The target is the UPF0434 protein CMH98_17060 from Gammaproteobacteria.

Target sequence: MDKQLLSMLVCPLCKGKLKLDNEAGELLCTFDGLAYPLQDGVPVMLESEARRMSEEEKLAKAEQSAKPAASRD

Starting antibody Fv, with VH and VL each numbered sequentially: VH: QVQLVQSGAEVKKPGASVKVSCKASGYTFTYLDMHWVRQAPGQGLEWMGRINTYYGETKYAPRLQDRVTMTRDTSTSTVYMELSSLRSEDTAVYYCARRDYNLRSYWGQGTTVTVSS VL: DVVMTQSPLSLPVTLGQPASISCKSSQSLLAPFGINLLNWFQQRPGQSPRRLIYWASKRASGVPDRFSGSGSGTDFTLKISRVEAEDVGVYYCMQTYLSPHTFGQGTRLEIK

Here is the predicted structure of the unmutated complex.
């Protein structure tokens, strides 16, 4: 899947920007702590299919990216 | 070259456990999930679950989730599938499979597990 | 669970003639960017399964062009334009959109 196309996606919960983790095959929402999988190269943007990030992982990934937009409050 | 090499055939009694290994080579092990699929004699294919090899996170088929455990060892590029409380209907060929998102899927050679009393 | 229903389950075909296999899913397999997460696998006697088609319509590497896939949403078709002796085996559709990933029952292709 083209990285440019993947950058157009937003988290279905908070609508924030996602971070691509090529090495793990995931699109990360660091605000909600959800890692959305790529199935056969296609993002599955469903909360029920996402991996929950540990608090340690959330903090590490937040260092590398801006927080999602404050659309939630 | 990508290869998935599985452990050898097993004969088990009902109530026992079996642990099948799948050693990967020819690619970066942690970049792609590993899936397990089984096939009972004369039957179709059944997805058992998968493991994210980078994080070790798993998803299992609900019918098996009480009895199946998948783990990986990144130092040996090996995935394990353990099935407990074996029953005769667990007699099957067990496959590990990697799915490339862009072109191919690669399957191990299969491991026959026979459960008999 | 997404139920995948294939038809026919048994498909006798004369060499050189076309074959067509239907697969229906109980839920839409349409993922982002208009892509359907539907695969077709071939299993020859005594062998591991081999992927023929991904994204409903794309041929996997090394698959002959006599194999083609079509369909979207819930209705999908695998076609073989001219059946060869090596095509004998069982064909499975498989969805990979929702967990658990699920296969159709299989279609056994045999030469008359």
């Amino acid at each position: 899947m083209d990285k440019q196309l993947l950058s157009m996606l937003v988290c279905p919960l908070c609508k924030g920007k996602l971070k691509l983790d090529n090495e793990a095959g995931e699109l990360l929402c660091t605000f909600d702590g959800l890692a959305y999988p790529l199935q056969d190269g296609v993002p599955v943007m469903l909360e029920s299919e996402a991996r929950r990030m540990s608090e340690e992982e959330k903090l590490a990934k937040a260092e590398q990216s801006a927080k999602p937009a404050a659309s939630r409050d | 070259q990508v290869q998935l090499v599985q452990s050898g055939a097993e004969v088990k009694k009902p109530g026992a456990s079996v642990k099948v290994s799948c050693k990967a080579s020819g690619y970066t092990f942690t970049y792609l999930d590993m899936h397990w699929v089984r096939q009972a004699p004369g039957q179709g294919l059944e997805w058992m679950g998968r493991i994210n090899t980078y994080y070790g996170e798993t998803k299992y088929a609900p019918r098996l989730q009480d009895r199946v455990t998948m783990t990986r060892d990144t130092s040996t590029s090996t995935v394990y599938m353990e099935l407990s409380s074996l029953r005769s209907e667990d007699t099957a060929v067990y496959y590990c499979a990697r799915r490339d998102y862009n072109l191919r899927s690669y399957w191990g050679q299969g491991t026959t597990v026979t459960v008999s009393s | 669970d997404v139920v995948m229903t294939q038809s026919p389950l048994s498909l006798p075909v004369t060499l050189g003639q076309p074959a067509s296999i239907s697969c229906k899913s109980s839920q839409s397999l349409l993922a982002p960017f208009g892509i359907n997460l539907l695969n077709w696998f071939q299993q020859r006697p005594g062998q591991s399964p081999r992927r023929l088609i991904y994204w409903a319509s794309k041929r996997a590497s090394g698959v002959p062009d006599r194999f083609s896939g079509s369909g979207s949403g819930t209705d999908f078709t695998l076609k073989i334009s001219r059946v060869e002796a090596e095509d004998v085996g069982v064909y499975y559709c498989m969805q990979t959109y929702l967990s658990p990933h699920t296969f159709g029952q299989g279609t056994r292709l045999e030469i008359k």

Every structure and binding effect described here is a computed prediction, not an experimental measurement.

We begin with VL F33Y, in CDR-L1, where the phenylalanine lies against target M1, L5, L9 and P43. This mutant ranks lower than the starting design, which remains the current lead. The tyrosine forms a hydrogen bond to the backbone of target L5 but loses P43, which suggests that a hydroxyl fits poorly into this nonpolar patch.

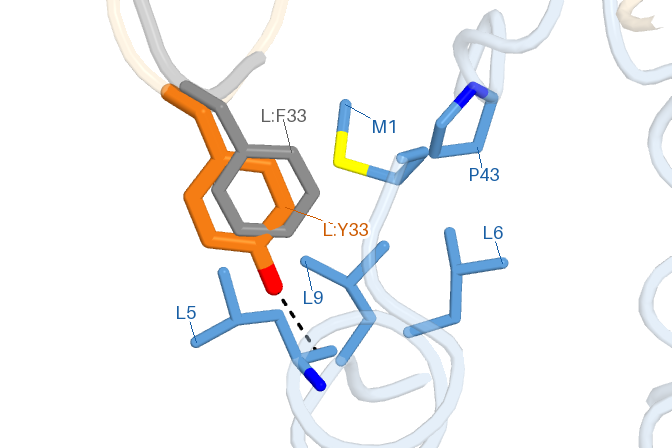
VL F33Y beside target M1, L5, L9 and P43, with the old side chain gray, the new one orange and target residues blue. Here and below, any dashes link polar atoms that lie close in one sampled model; the text follows the consensus of the predictions, so the two can differ.

Now take VH Y55L, in CDR-H2. The tyrosine hydrogen-bonds to target D21 and E57 and rests against target A24, E26 and R51. Predicted binding is sharply reduced. The mutant cannot be placed reliably on the target, so we can only infer that leucine replaces neither the broad ring nor its hydroxyl.

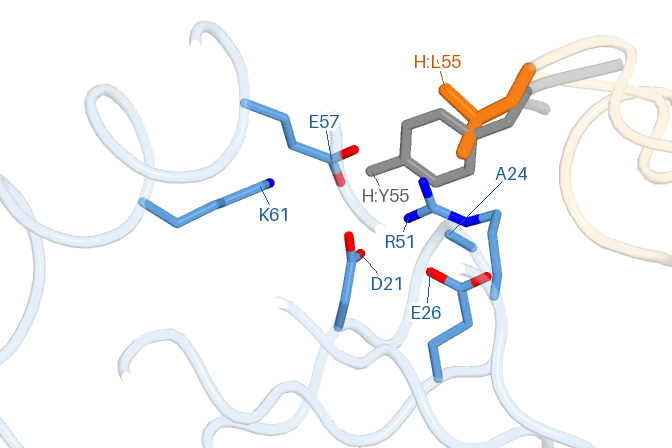
VH Y55L, overlaid on the current lead's pose, near target D21, A24, E26, R51 and E57.

In CDR-L3, VL Y97V removes a ring that covers target V44 and L46. The substitution is predicted to be tolerated, with no gain to carry forward. Valine only grazes target V44, L46 and E49, and the hydrogen bond from VH Y55 to target D21 disappears. Apparently neither the ring nor that bond is essential.

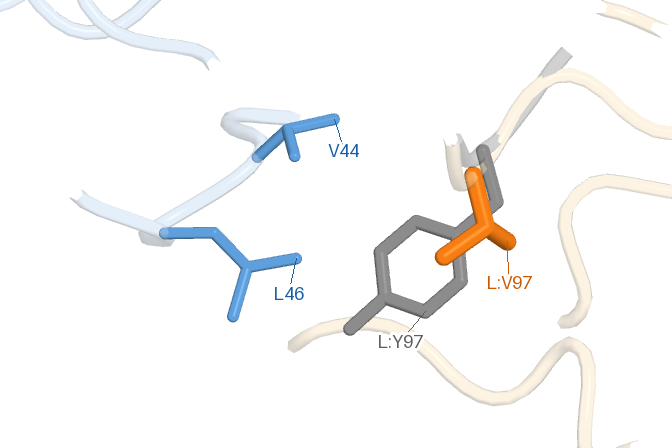
VL Y97V next to target V44 and L46.

What about VL I35F, where a CDR-L1 isoleucine leans on target V42? It is inferior to the current lead by the score. Phenylalanine touches the same valine, so the contacts do not explain the drop, though the ring may be an awkward fit.

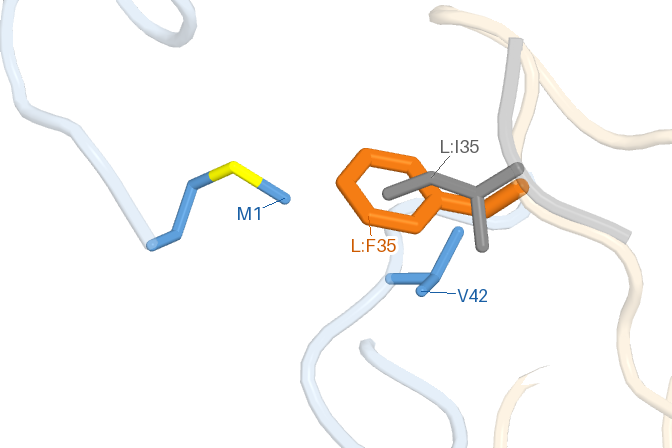
VL I35F with target M1 and V42.

VH K59E reverses a charge in CDR-H2, where the lysine hydrogen-bonds to the backbone of target S48 and lies along target E49. This is predicted to be severely damaging. No dependable pose emerges, but a plausible cause is repulsion between the new glutamate and target E49.

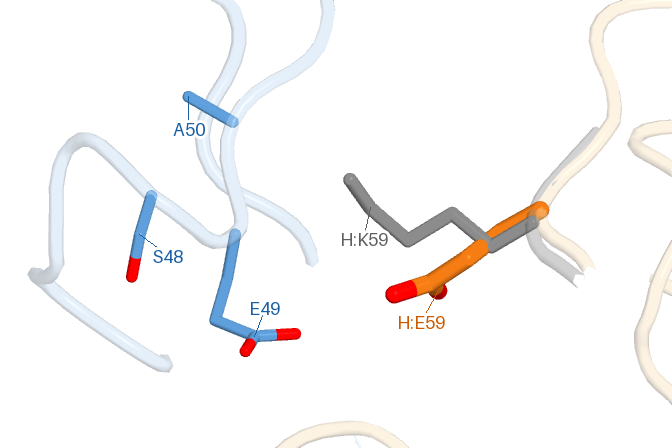
VH K59E, overlaid on the current lead's pose, beside target S48, E49 and A50.

Moving to CDR-L2, VL W55A replaces a tryptophan that hydrogen-bonds to the backbone of target D40 and covers target V42. The substitution is expected to reduce affinity. Alanine makes no lasting contact and the pose shifts, breaking the hydrogen bonds from VL N39 and VL T96 to target D40, and from VH Y55 to target D21. The indole probably helps seat the whole Fv.

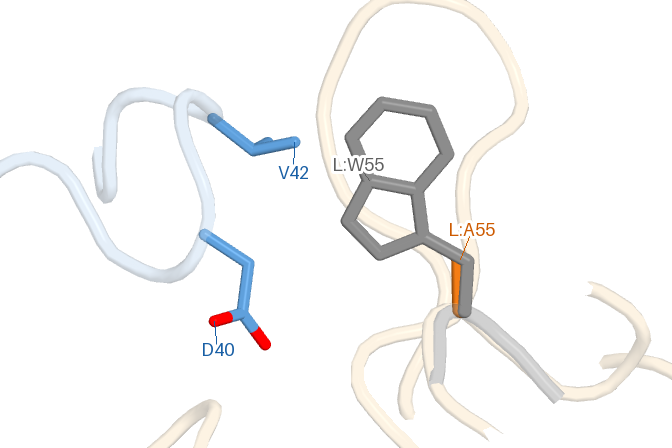
VL W55A alongside target D40 and V42.

In CDR-H3, VH R99S shortens an arginine that only brushes target D40. Predicted binding is essentially unchanged, and the current lead keeps its arginine. Serine has no consistent contact with the target, so in this setting the longer side chain seems to contribute little.

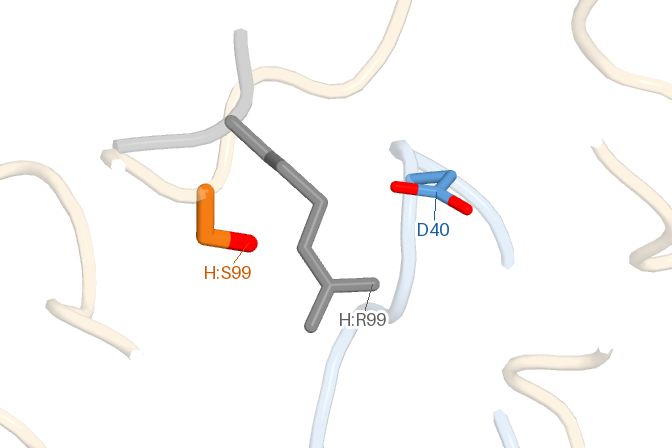
VH R99S near target D40.

Consider VL L98T, at a CDR-L3 leucine in faint contact with target L46 and E49. This mutant ranks far lower, and its pose is uncertain. Such light contacts do not account for the loss. Perhaps the beta-branched threonine disturbs the loop, whose next residue, VL S99, hydrogen-bonds to target E49.

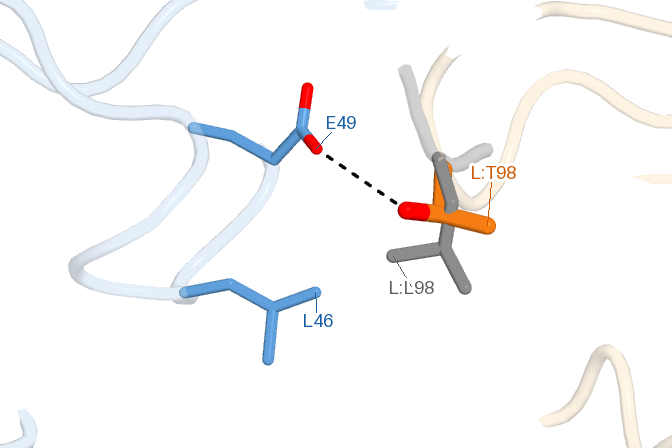
VL L98T with target L46 and E49.

Back in CDR-L1, VL L37A trims a leucine that sits against target Q39 and V42. By the score it is about level with the current lead, and it is not retained. Alanine still reaches target V42. VL W55 picks up contact with target G41 while VL N39 loses its hydrogen bond to target D40, so small gains and losses may cancel.

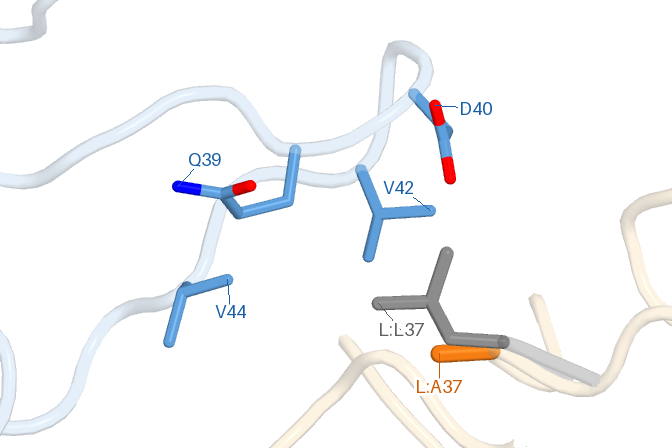
VL L37A among target Q39, D40, V42 and V44.

VH D33F changes a CDR-H1 aspartate that has no stable partner on the target. Predicted binding is improved, and this mutant becomes the current lead. The ring meets target P37. Elsewhere, VH R99 forms a salt bridge with target D40, VH L103 settles against that aspartate, and VH Y55 hydrogen-bonds to target K61, while VH Y101 leaves target D40 and G41. The benefit could come from the new packing, these rearrangements, or the removal of a negative charge near an acidic surface.

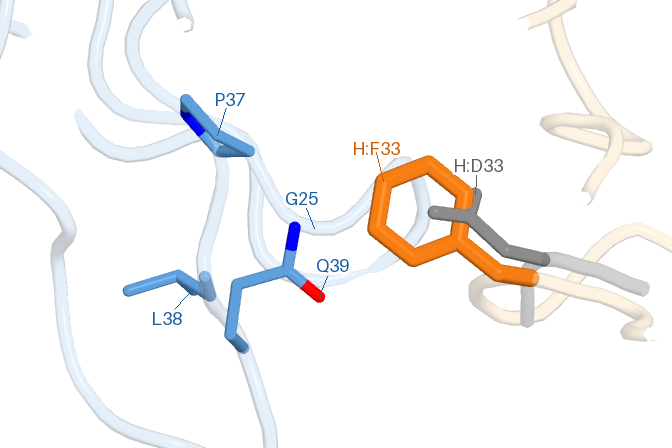
VH D33F facing target G25, P37, L38 and Q39.

On that background comes VL P32V, at a CDR-L1 proline touching target P43. It is superior by the score, so the current lead now carries VH D33F + VL P32V. Valine contacts target L9 and M45, probably extending the loop's hold on the hydrophobic patch. Releasing proline's backbone constraint may also help.

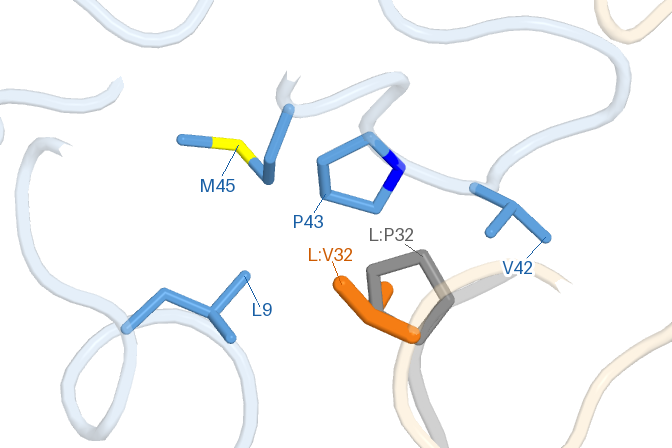
VL P32V with target L9, V42, P43 and M45.

Next door, VL F33P replaces the ring that now contacts target M1, L5 and L9. This substitution is expected to reduce affinity greatly. Proline finds no lasting contact, and VL V32 slips from target L9 and M45 to V42. Together with the tyrosine mutant, this suggests that a plain phenyl ring anchors the loop on the patch.

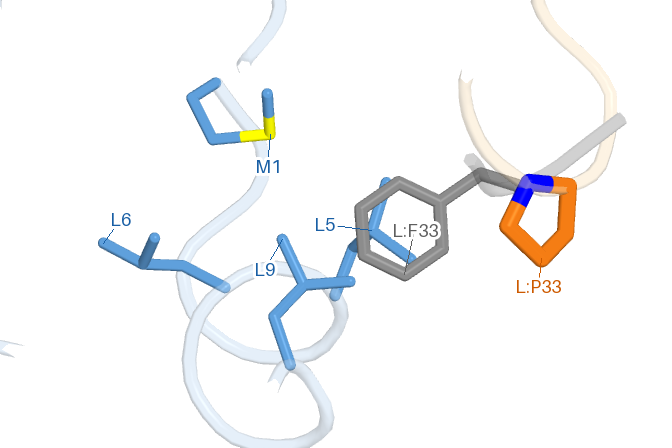
VL F33P beside target M1, L5, L6 and L9.

With VL L37D we return to the leucine lying on target Q39 and V42. The mutant ranks far below the current lead. Its carboxylate sits close to target D40, and new contacts from VH Y101 to target N22 and from VL V32 to target P43 do not compensate. Since alanine is tolerated here in the starting design, charge repulsion is a likelier cause than lost bulk.

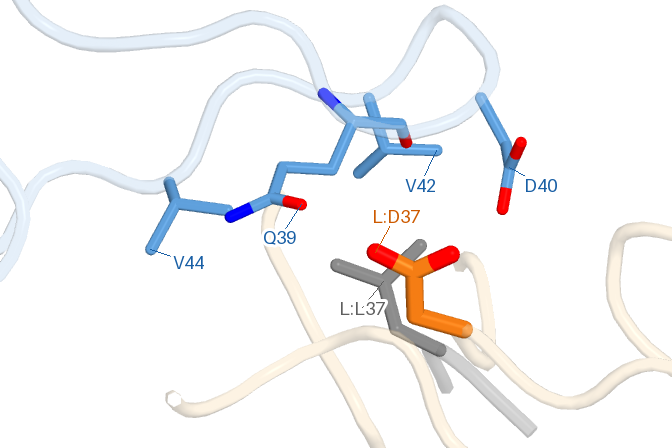
VL L37D near target Q39, D40, V42 and V44.

VH E57D shortens a CDR-H2 glutamate that rests on target R51, close to the like charge of target E26. Predicted binding is about the same, and the glutamate stays. Aspartate keeps both the contact and the acidic neighbor, which is presumably why side-chain length matters little.

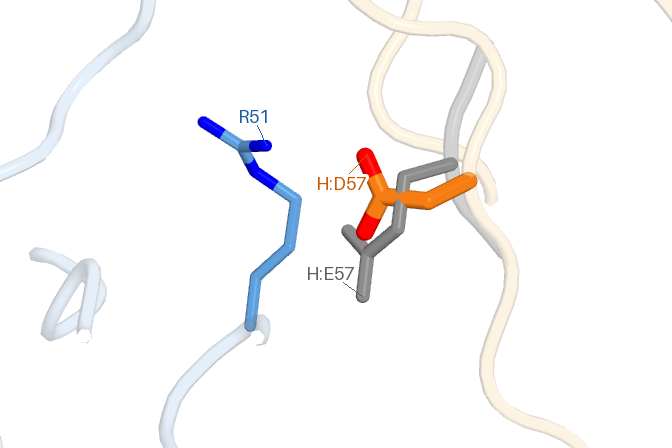
VH E57D next to target R51.

In CDR-H1, VH L32R replaces a leucine whose contact is a backbone-to-backbone hydrogen bond with target E23. The substitution is predicted to be advantageous and joins the current lead. Arginine preserves that bond, adds hydrogen bonds to the backbone and side chain of target N22, and lies against target G25. Its reach and hydrogen-bond donors appear to outweigh the loss of a bond between VH N52 and target E26.

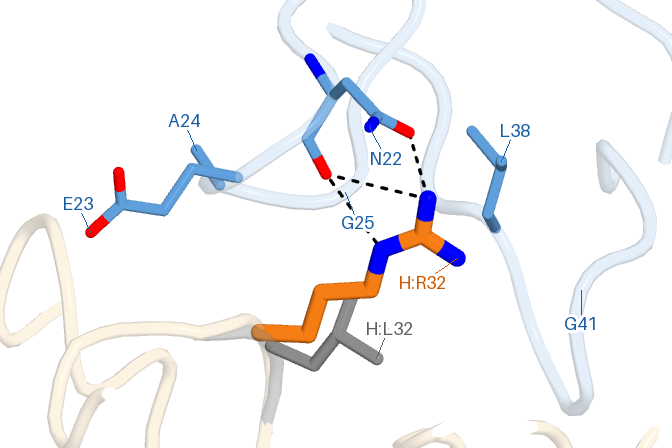
VH L32R along target N22, E23, A24 and G25.

VH F33Y adds a hydroxyl to the CDR-H1 phenylalanine, which in the current lead only skims target A24, G25, P37 and L38. The two designs rank about equally, so phenylalanine is kept. Tyrosine hydrogen-bonds to the backbone of target G25, and VH D100 gains a bond to the backbone of target D40. These bonds may only repay the cost of taking polar groups out of water.

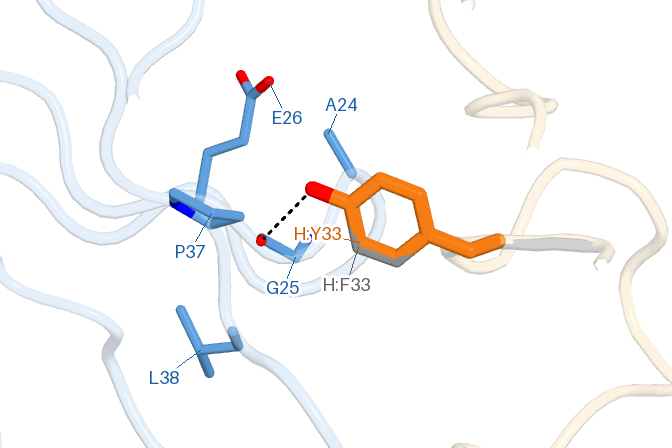
VH F33Y with target A24, G25, P37 and L38.

The best design of the series is therefore VH L32R + VH D33F + VL P32V. It ranks far higher than the start, and its interface is predicted with confidence.

Its sequence is: VH: QVQLVQSGAEVKKPGASVKVSCKASGYTFTYRFMHWVRQAPGQGLEWMGRINTYYGETKYAPRLQDRVTMTRDTSTSTVYMELSSLRSEDTAVYYCARRDYNLRSYWGQGTTVTVSS VL: DVVMTQSPLSLPVTLGQPASISCKSSQSLLAVFGINLLNWFQQRPGQSPRRLIYWASKRASGVPDRFSGSGSGTDFTLKISRVEAEDVGVYYCMQTYLSPHTFGQGTRLEIK

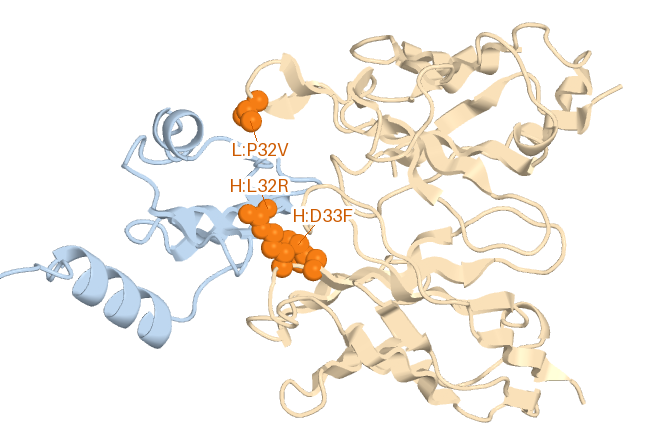
The final complex, with the target pale blue, the binder pale orange and the side chains that differ from the start as orange spheres.

So what does this target want from a binder? Over its hydrophobic patch of M1, L5, L9, P43 and M45, the predictions favor nonpolar side chains, with valine at VL 32 and phenylalanine at VL 33. Against target V42, they favor isoleucine at VL 35 and tryptophan at VL 55.

Along the acidic loops, they favor positive charges and hydrogen-bond donors. In the final model, target D40 is held by VL N39, VL T96, VL R51 and VH R99, although the first three are never varied and the last is dispensable in the starting design. Target E49 pairs with lysine at VH 59, target N22 with arginine at VH 32, and the surface around target A24 and E26 with tyrosine at VH 55. At VH 33, phenylalanine is preferred to aspartate, and tyrosine does about as well.

The predictions leave room for valine at VL 97, alanine at VL 37 and either acid at VH 57. They argue against tyrosine at VL 33, phenylalanine at VL 35 and alanine at VL 55. Most strongly, they disfavor losing the rings at VH 55 and VL 33, putting threonine at VL 98, or placing an acid at VH 59 or VL 37, where it would face one of the target's own.